Nanobody design against a Cucurbita pentatricopeptide repeat protein

A tyrosine stands out on the helical face of this target, offering a ring to pack against and a hydroxyl for hydrogen bonding among mostly aliphatic neighbours. The target is the Cucurbita protein annotated as pentatricopeptide repeat-containing protein At1g61870, mitochondrial-like, possibly just one domain of it, and the binder is a 119-residue nanobody. All structures and effects on binding described here come from computer prediction, not from laboratory measurement.

Target sequence: MVSKGVKPNSSSYDAIIHGYGNVGDIELATKVLKSMLEDGHVSPSSRIYYSLIRSMVKEGEFDLALETCREIIKRRWVPPFEAMEGLVRGLVCISKVEEAKEVVEKTKKMLKGPAMDSWGKIEAALSL

Starting nanobody: QVQLVESGGGLVQPGGSLRLSCAASGFTLRNYHNYWVRQAPGKGPEWLSHMSPRGGSTKYTDSVKGRFTISRDNAKNTLYLQMNSLKPDDTAVYYCVALNLNPPPVLYWGQGTQVTVSS

Predicted structure:
């Protein structure tokens, strides 16, 4: 039996997760992602995780953003640099310096060429 | 059989108003998260508004806050979007979306209704 509506795809879930992130409801955003993963019929794209980590950093949910960053790396995706910078700055701000070093080291191994120079400047500015 | 049918779209001048309707069948809207989402030409879907199950909470993206109002008539099992002060940037196909997060999660997405804002 096929529903008459548009069948959901990764982009459909991305719109909902992104929307929750934009209004600061990180809890519902992560609940939608978890339900999507448990269902198993639609695989999350990297764009869903990138949207979520950007929203987590914006809302100051640095522990959740750190966990999300680790998941992005485990899936062998390259996390968005601006979100990684925001996460590192946020972790330093709340005195989680070792966690900030972890993010820099793990993401630095995934970046080559000009992006490495950007990390170097951030490391120096934050005394990492 | 589950169905979401949007209507009420059309051509409107900037500054005008439209009310979109979404009639649901095969399930009860108030037991689901309800959304309006739009997709402009060449762009991905944009979440506009949300109503929680049972209507306890409504939320809006910044670009429509103050201009758009989500509502639901439970007796008619119909979701509405009142759109005021329309701008050319609001031109898009508008979709009604229903999500149940209880396992197994169910996401229903309608066929959409075209809204065109142009002078």
């Amino acid at each position: 039996m096929v529903s008459k509506g548009v069948k959901p795809n990764s982009s459909s879930y991305d719109a909902i997760i992104h929307g929750y992130g934009n209004v600061g409801d990180i809890e519902l955003a992560t609940k939608v992602l978890k339900s999507m993963l448990e269902d198993g019929h639609v695989s999350p794209s990297s764009r869903i995780y990138y949207s979520l980590i950007r929203s987590m950093v914006k809302e100051g949910e640095f522990d959740l953003a750190l966990e999300t960053c680790r998941e992005i790396i485990k899936r062998r995706w390259v996390p968005p640099f601006e979100a990684m910078e925001g996460l590192v700055r946020g972790l330093v701000c709340i005195s989680k310096v070792e966690e900030a070093k972890e993010v820099v080291e793990k993401t630095k191994k995934m970046l080559k060429g000009p992006a490495m120079d950007s990390w170097g400047k951030i490391e120096a500015a934050l005394s990492l | 059989q589950v169905q979401l049918v949007e209507s009420g779209g059309g051509l409107v001048q900037p500054g005008g108003s439209l009310r979109l309707s979404c009639a649901a069948s095969g399930f009860t809207l108030r037991n689901y998260h309800n959304y309006w989402v739009r997709q402009a030409p060449g762009k991905g879907p944009e979440w506009l508004s949300h109503m929680s199950p049972r209507g306890g909470s409504t939320k809006y993206t910044d670009s429509v806050k103050g201009r758009f109002t989500i509502s639901r008539d439970n007796a008619k099992n119909t979701l509405y979007l009142q759109m005021n002060s329309l701008k050319p940037d609001d031109t898009a196909v508008y979709y009604c979306v229903a999500l149940n997060l209880n396992p197994p999660p169910v996401l229903y997405w309608g066929q959409g209704t075209q809204v065109t804002v142009s002078s």

Residues are numbered sequentially along each chain, without an antibody numbering scheme. The tyrosine is the target's Tyr20, which initially hydrogen bonds to the binder's Tyr35 and His50. Nearby, the binder's Trp47 rests on the target's Ile16, Gly19 and Val23, and its Lys59 forms a salt bridge with the target's Asp25. Each variant is built from and compared with the template, meaning the best design so far, and every replacement is in the binder.

The first variant combines P105R and L107I in CDR3. Pro105 lies against the target's Ser35 and Asp39, and Leu107 against its Pro8 and Tyr13. Carrying these replacements, the modelled complex appears less stable than with the template, which stays. No reliable binding arrangement emerges, so the new contacts are unknown. Arginine might seem a good partner for Asp39, but giving up proline also loosens the loop, which could cost more than a charge pair returns. The isoleucine may share the blame.

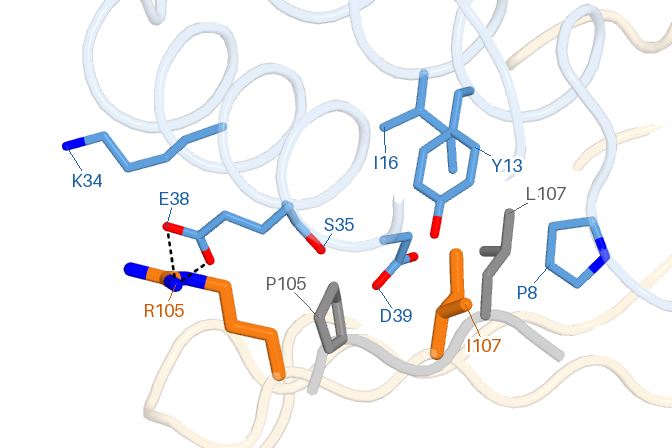
P105R and L107I near the target's Pro8, Tyr13, Ser35 and Asp39, with old side chains in gray, new ones in orange and target residues in blue. Dashes in these pictures mark polar contacts in a single prediction; some don't hold up in repeat predictions, and the text doesn't count them.

V106G removes a CDR3 side chain that has no consistent contact with the target. In terms of predicted binding, it makes the binder superior to the template, and the variant takes over that role. Gly106 has no consistent contact either, so the contacts do not explain the gain. Glycine allows backbone angles that valine resists, which may help the loop settle after its run of prolines.

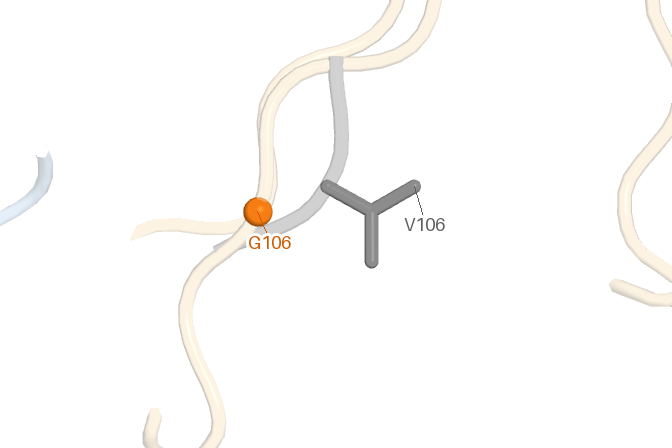
V106G, with no target residue close enough to be drawn.

L99Y and L101I alter two CDR3 leucines. At the start, both touch the target's Val32, and Leu101 also meets its Lys31. The prediction flags a possible large affinity loss, and the template is kept. The variant cannot be placed on the target with confidence. Tyrosine adds bulk and a polar tip, while isoleucine moves a branch next to the backbone, and either could spoil a close fit against the helix.

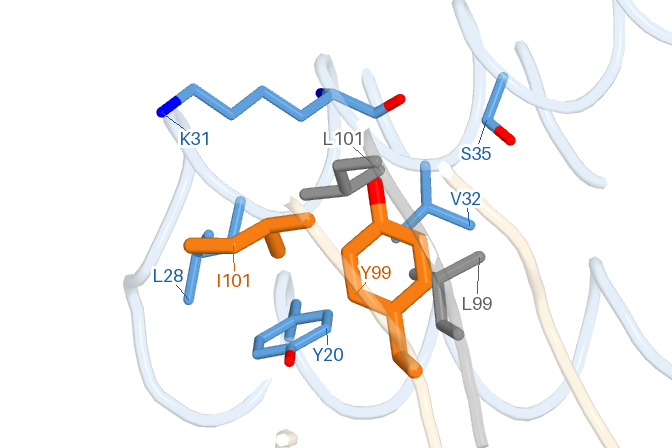
L99Y and L101I beside the target's Tyr20, Leu28, Lys31, Val32 and Ser35.

The next variant pairs Y35A in CDR1 with S57T in CDR2. Tyr35 packs against the target's Ile16 and Tyr20 and hydrogen bonds to the latter, whereas Ser57 has no regular partner. With both replacements, the computed complex appears more stable, and this becomes the template. Ala35 only grazes Tyr20, and Thr57 stays out of contact. However, the binder's Trp47 and Leu99 now reach Tyr20 and its Trp109 reaches Ile16, although its Leu107 leaves the target's Ser12. Removing the bulky ring plausibly lets these neighbours close in, but a contribution from S57T cannot be excluded.

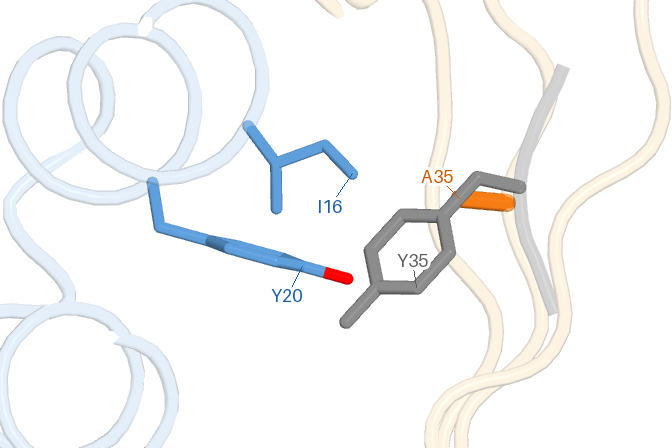
Y35A beside the target's Ile16 and Tyr20.

V97I and L107D both fall in CDR3. Val97 just brushes the target's Ile16, while Leu107 covers its Pro8, Tyr13 and Ile16. For target binding, the pair is expected to make the binder inferior to the template, so neither is kept. Ile97 does pack against Ile16, and Asp107 touches and hydrogen bonds to Tyr13 while losing the other partners of the leucine. The binder's Lys59 and Trp109 also pick up the target's Val23 and Pro8, respectively. A carboxylate may be costly to strip of water on this largely nonpolar patch, or the larger residue at 97 may crowd the interface.

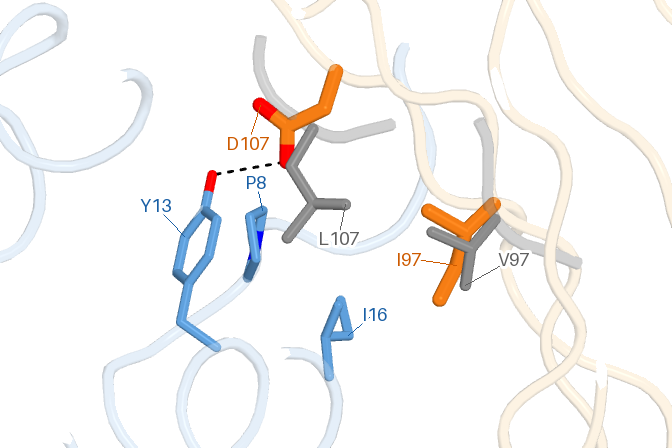
V97I and L107D near the target's Pro8, Tyr13 and Ile16.

Another CDR3 variant joins N100F with L107I. Asn100 makes only glancing contact with the target's Ser35, and Leu107 again starts on Pro8, Tyr13 and Ile16. The modelling flags probably no change in affinity, and the template stands. Phe100 is as marginal as the asparagine, Ile107 retains only Tyr13, and the binder's Lys59 gains the target's Val23. Unless the two effects cancel, the broad packing of Leu107 seems dispensable, which also casts more suspicion on P105R in the first variant.

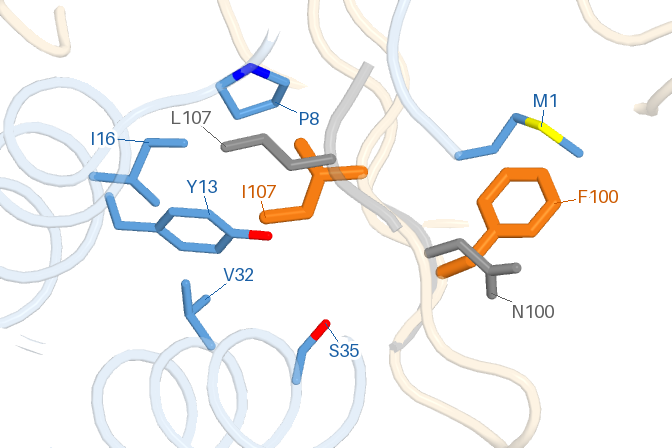
N100F and L107I with the target's Pro8, Tyr13, Ile16, Val32 and Ser35.

N100L alone replaces the same asparagine at the fringe of the target's Ser35. Carrying it, the predicted complex appears about as stable as with the template, which is unchanged. Leu100 also scarcely reaches Ser35, and the binder's Lys59 again touches the target's Val23. The added hydrophobic side chain apparently finds little to bury itself against here.

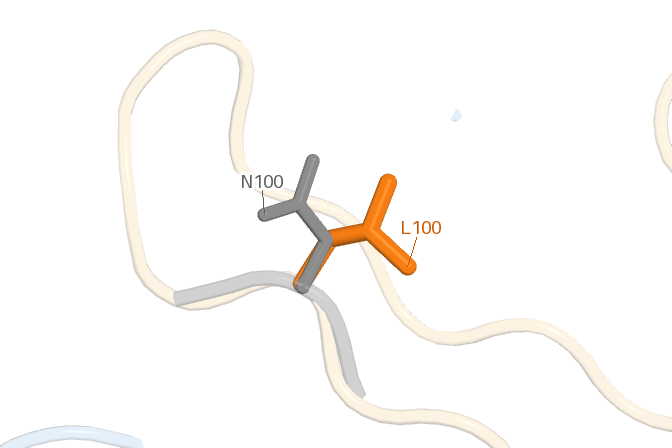
N100L, drawn without target residues because none is near enough.

H33N in CDR1 comes together with L107S in CDR3. His33 leans on the target's Leu28, and Leu107 on its Pro8, Tyr13 and Ile16. In predicted binding, the pair makes the binder superior to the template, and both replacements are carried forward. Asn33 keeps only a faint touch on Leu28, and Ser107 trades the leucine's packing for a hydrogen bond to Tyr13. Elsewhere, the binder's Tyr95 meets the target's Val6, its Lys59 packs against Asp25, and its Asn100 gains a backbone hydrogen bond to the target's Ser35. Serine may suit this spot because it engages Tyr13 without the charge of aspartate, though the credit cannot be divided between the replacements.

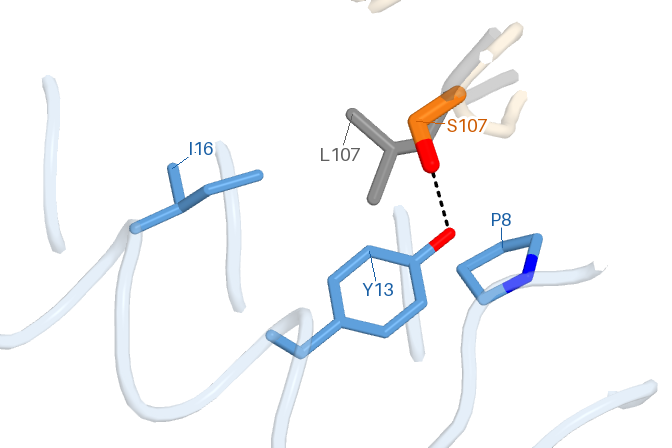
L107S beside the target's Pro8, Tyr13 and Ile16.

L99T and G106L shrink one CDR3 residue and enlarge another. In the current template, Leu99 sits on the target's Ile16 and Tyr20, and the backbone of Gly106 hydrogen bonds to its Ser35. The computed flag is a possible large affinity loss, and both are discarded. No dependable model of the complex results. Threonine is probably too short and polar to stand in for Leu99, and leucine at 106 may undo the backbone freedom gained by removing valine.

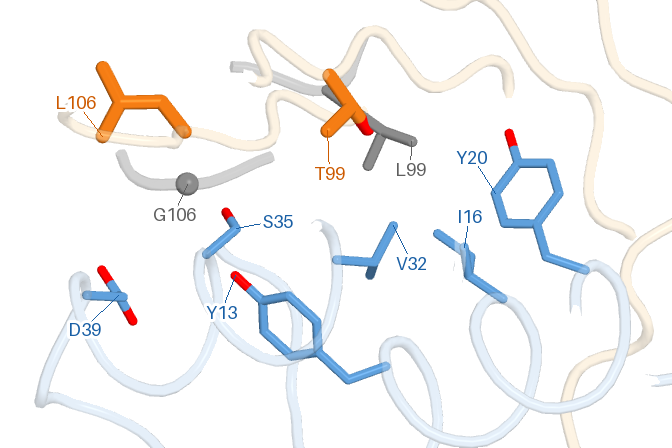
L99T and G106L among the target's Tyr13, Ile16, Tyr20, Val32, Ser35 and Asp39.

H50F in CDR2 is combined with V97Y in CDR3. His50 both packs against and hydrogen bonds to the target's Tyr20, while Val97 lies at the edge of its Ile16. With these replacements, the modelled complex appears far less stable, so the template remains. The binder's position on the target becomes uncertain. Phenylalanine keeps a ring but cannot make the histidine's hydrogen bond, and tyrosine may be too large at 97, where isoleucine was also part of a losing variant. Either could be responsible.

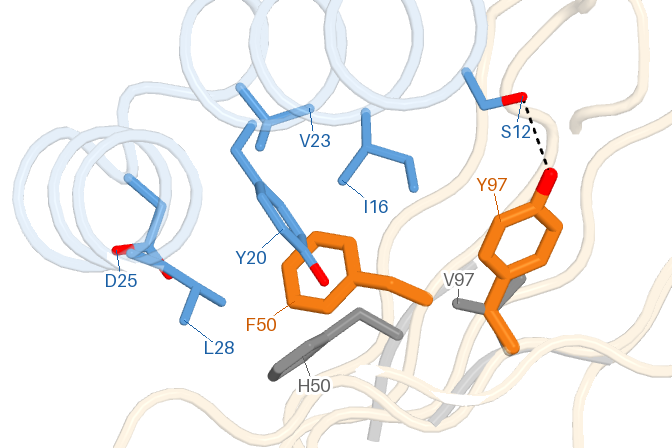
H50F and V97Y near the target's Ser12, Ile16, Tyr20, Val23, Asp25 and Leu28.

L99I and N100W change adjacent CDR3 residues. Leu99 contacts the target's Ile16 and Tyr20, and Asn100 has its backbone hydrogen bond to the target's Ser35. Together they are predicted to leave the binder inferior to the template, and are dropped. Ile99 holds only Tyr20, and Trp100 hardly meets Ser35. The binder's Trp47 loses Ile16, its Lys59 shifts its packing from Asp25 to Val23, and its Asn33 settles on Leu28. These scattered changes suggest that the whole binder shifts, perhaps to accommodate the tryptophan.

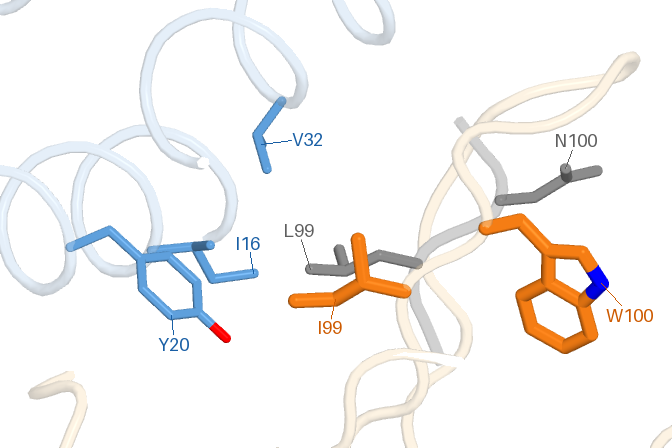
L99I and N100W with the target's Ile16, Tyr20 and Val32.

N33I in CDR1 accompanies L101A in CDR3. Asn33 skims the target's Leu28, and Leu101 rests on its Lys31 and Val32. The prediction raises a flag for a possible large affinity loss, and the template is retained. There is no trustworthy complex from which to read contacts. Alanine probably leaves Val32 and the aliphatic stem of Lys31 uncovered, though isoleucine at 33 may also fit poorly. Both variants that alter Leu101 fare very badly, but neither alters it alone.

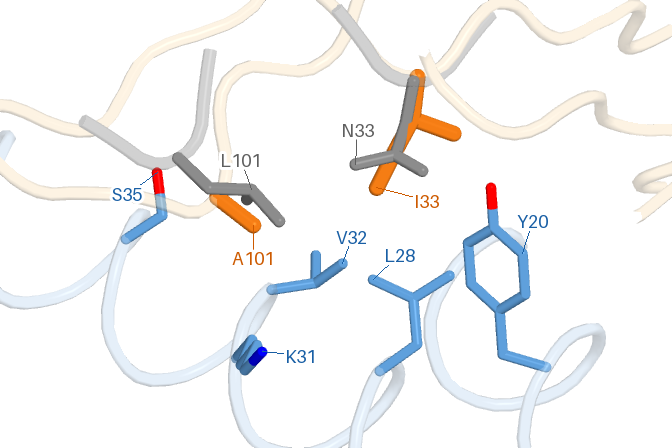
N33I and L101A, laid onto the earlier design's pose, near the target's Tyr20, Leu28, Lys31, Val32 and Ser35.

L99I now appears by itself, replacing the leucine that lies on the target's Ile16 and Tyr20. Carrying it, the computed complex appears about as stable as with the template, which keeps its leucine. Ile99 preserves both contacts, and the binder's Val2 makes a backbone hydrogen bond with the target's Lys4. An aliphatic side chain of the same size seems sufficient, so the earlier loss probably stems from N100W or from the combination.

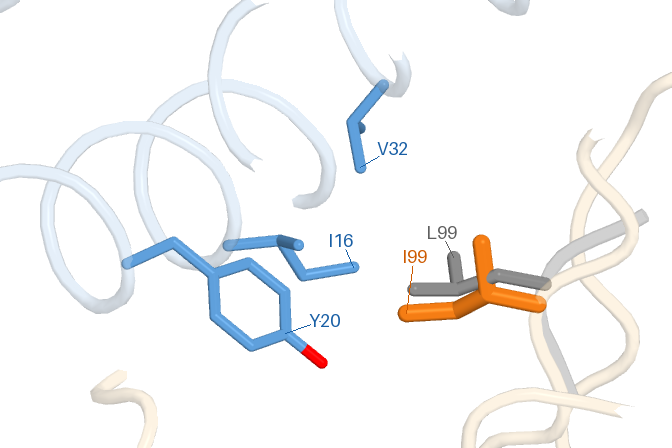
L99I beside the target's Ile16, Tyr20 and Val32.

N100L returns on a template that has since acquired H33N and L107S, and in which Asn100 has a backbone hydrogen bond to the target's Ser35. In terms of predicted binding, it makes the binder superior, and the variant becomes the template. Leu100 has no lasting target contact, but the binder's Asn33 packs against the target's Leu28 and its Val2 pairs with the backbone of Lys4. Both contacts also occur in variants that bring no gain, so they do not explain this one. Since N100L was neutral earlier, it may act through a loop shape that depends on the surrounding sequence.

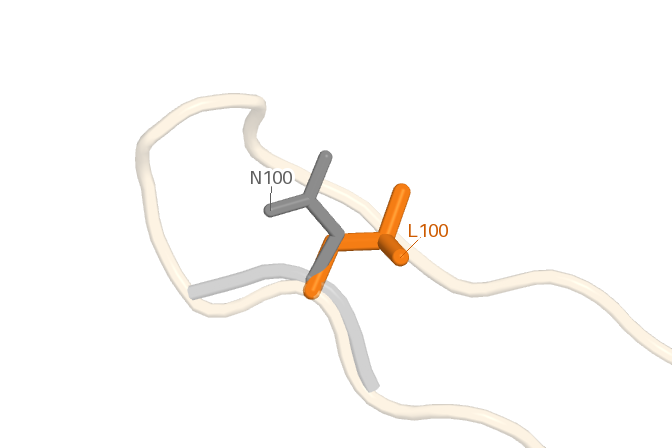
N100L in the later template, with no target residue near enough to show.

G55S adds a small side chain at a CDR2 position that has no steady partner on the target. The modelled flag is for little or no change in affinity, and the template keeps its glycine. Ser55 likewise makes no regular contact, as fits a position outside the interface.

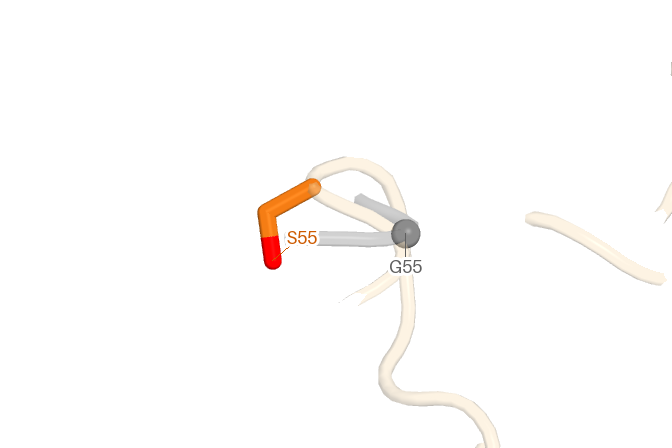
G55S, with no target residue within drawing distance.

The best design overall carries H33N, Y35A, S57T, N100L, V106G and L107S. It is predicted to bind far better than the starting nanobody, and its interface is modelled with confidence.

Final nanobody: QVQLVESGGGLVQPGGSLRLSCAASGFTLRNYNNAWVRQAPGKGPEWLSHMSPRGGTTKYTDSVKGRFTISRDNAKNTLYLQMNSLKPDDTAVYYCVALLLNPPPGSYWGQGTQVTVSS

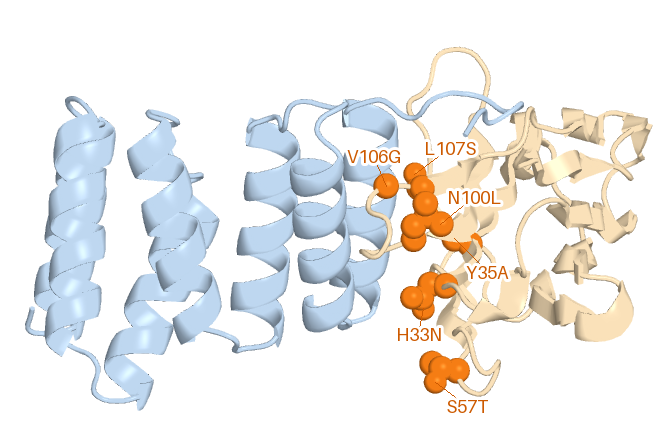
The whole final complex, with the target in pale blue, the binder in pale orange and the side chains that differ from the start as orange spheres.

Against this target, the predictions favor a close nonpolar fit around Ile16 and Tyr20, supplied by the binder's Trp47 and a leucine or isoleucine at 99, with His50 hydrogen bonding to Tyr20 and a small residue at 35 leaving room. The binder's Leu101 covers the target's Lys31 and Val32, its Pro105 lies on Ser35, Glu38 and Asp39, and its Lys59 pairs with Asp25. Glycine is favored at 106, where the backbone bonds to the target's Ser35, and a small, neutral hydrogen-bonding residue at 107 facing Tyr13. The binder's framework also takes part: Trp109 spans the target's Val6, Pro8, Ser12 and Ile16, while Val2 and Gly110 form backbone hydrogen bonds with the target's N-terminal loop. Leucine at binder position 100 is favored only in the later sequence context.

The predictions argue against extra bulk at binder positions 97 and 106, tyrosine or threonine at 99, tryptophan at 100, charge at 105 or 107, and giving up His50 or Leu101. Most of these warnings come from paired replacements, so they are less certain than the predicted benefit of V106G, which is seen on its own.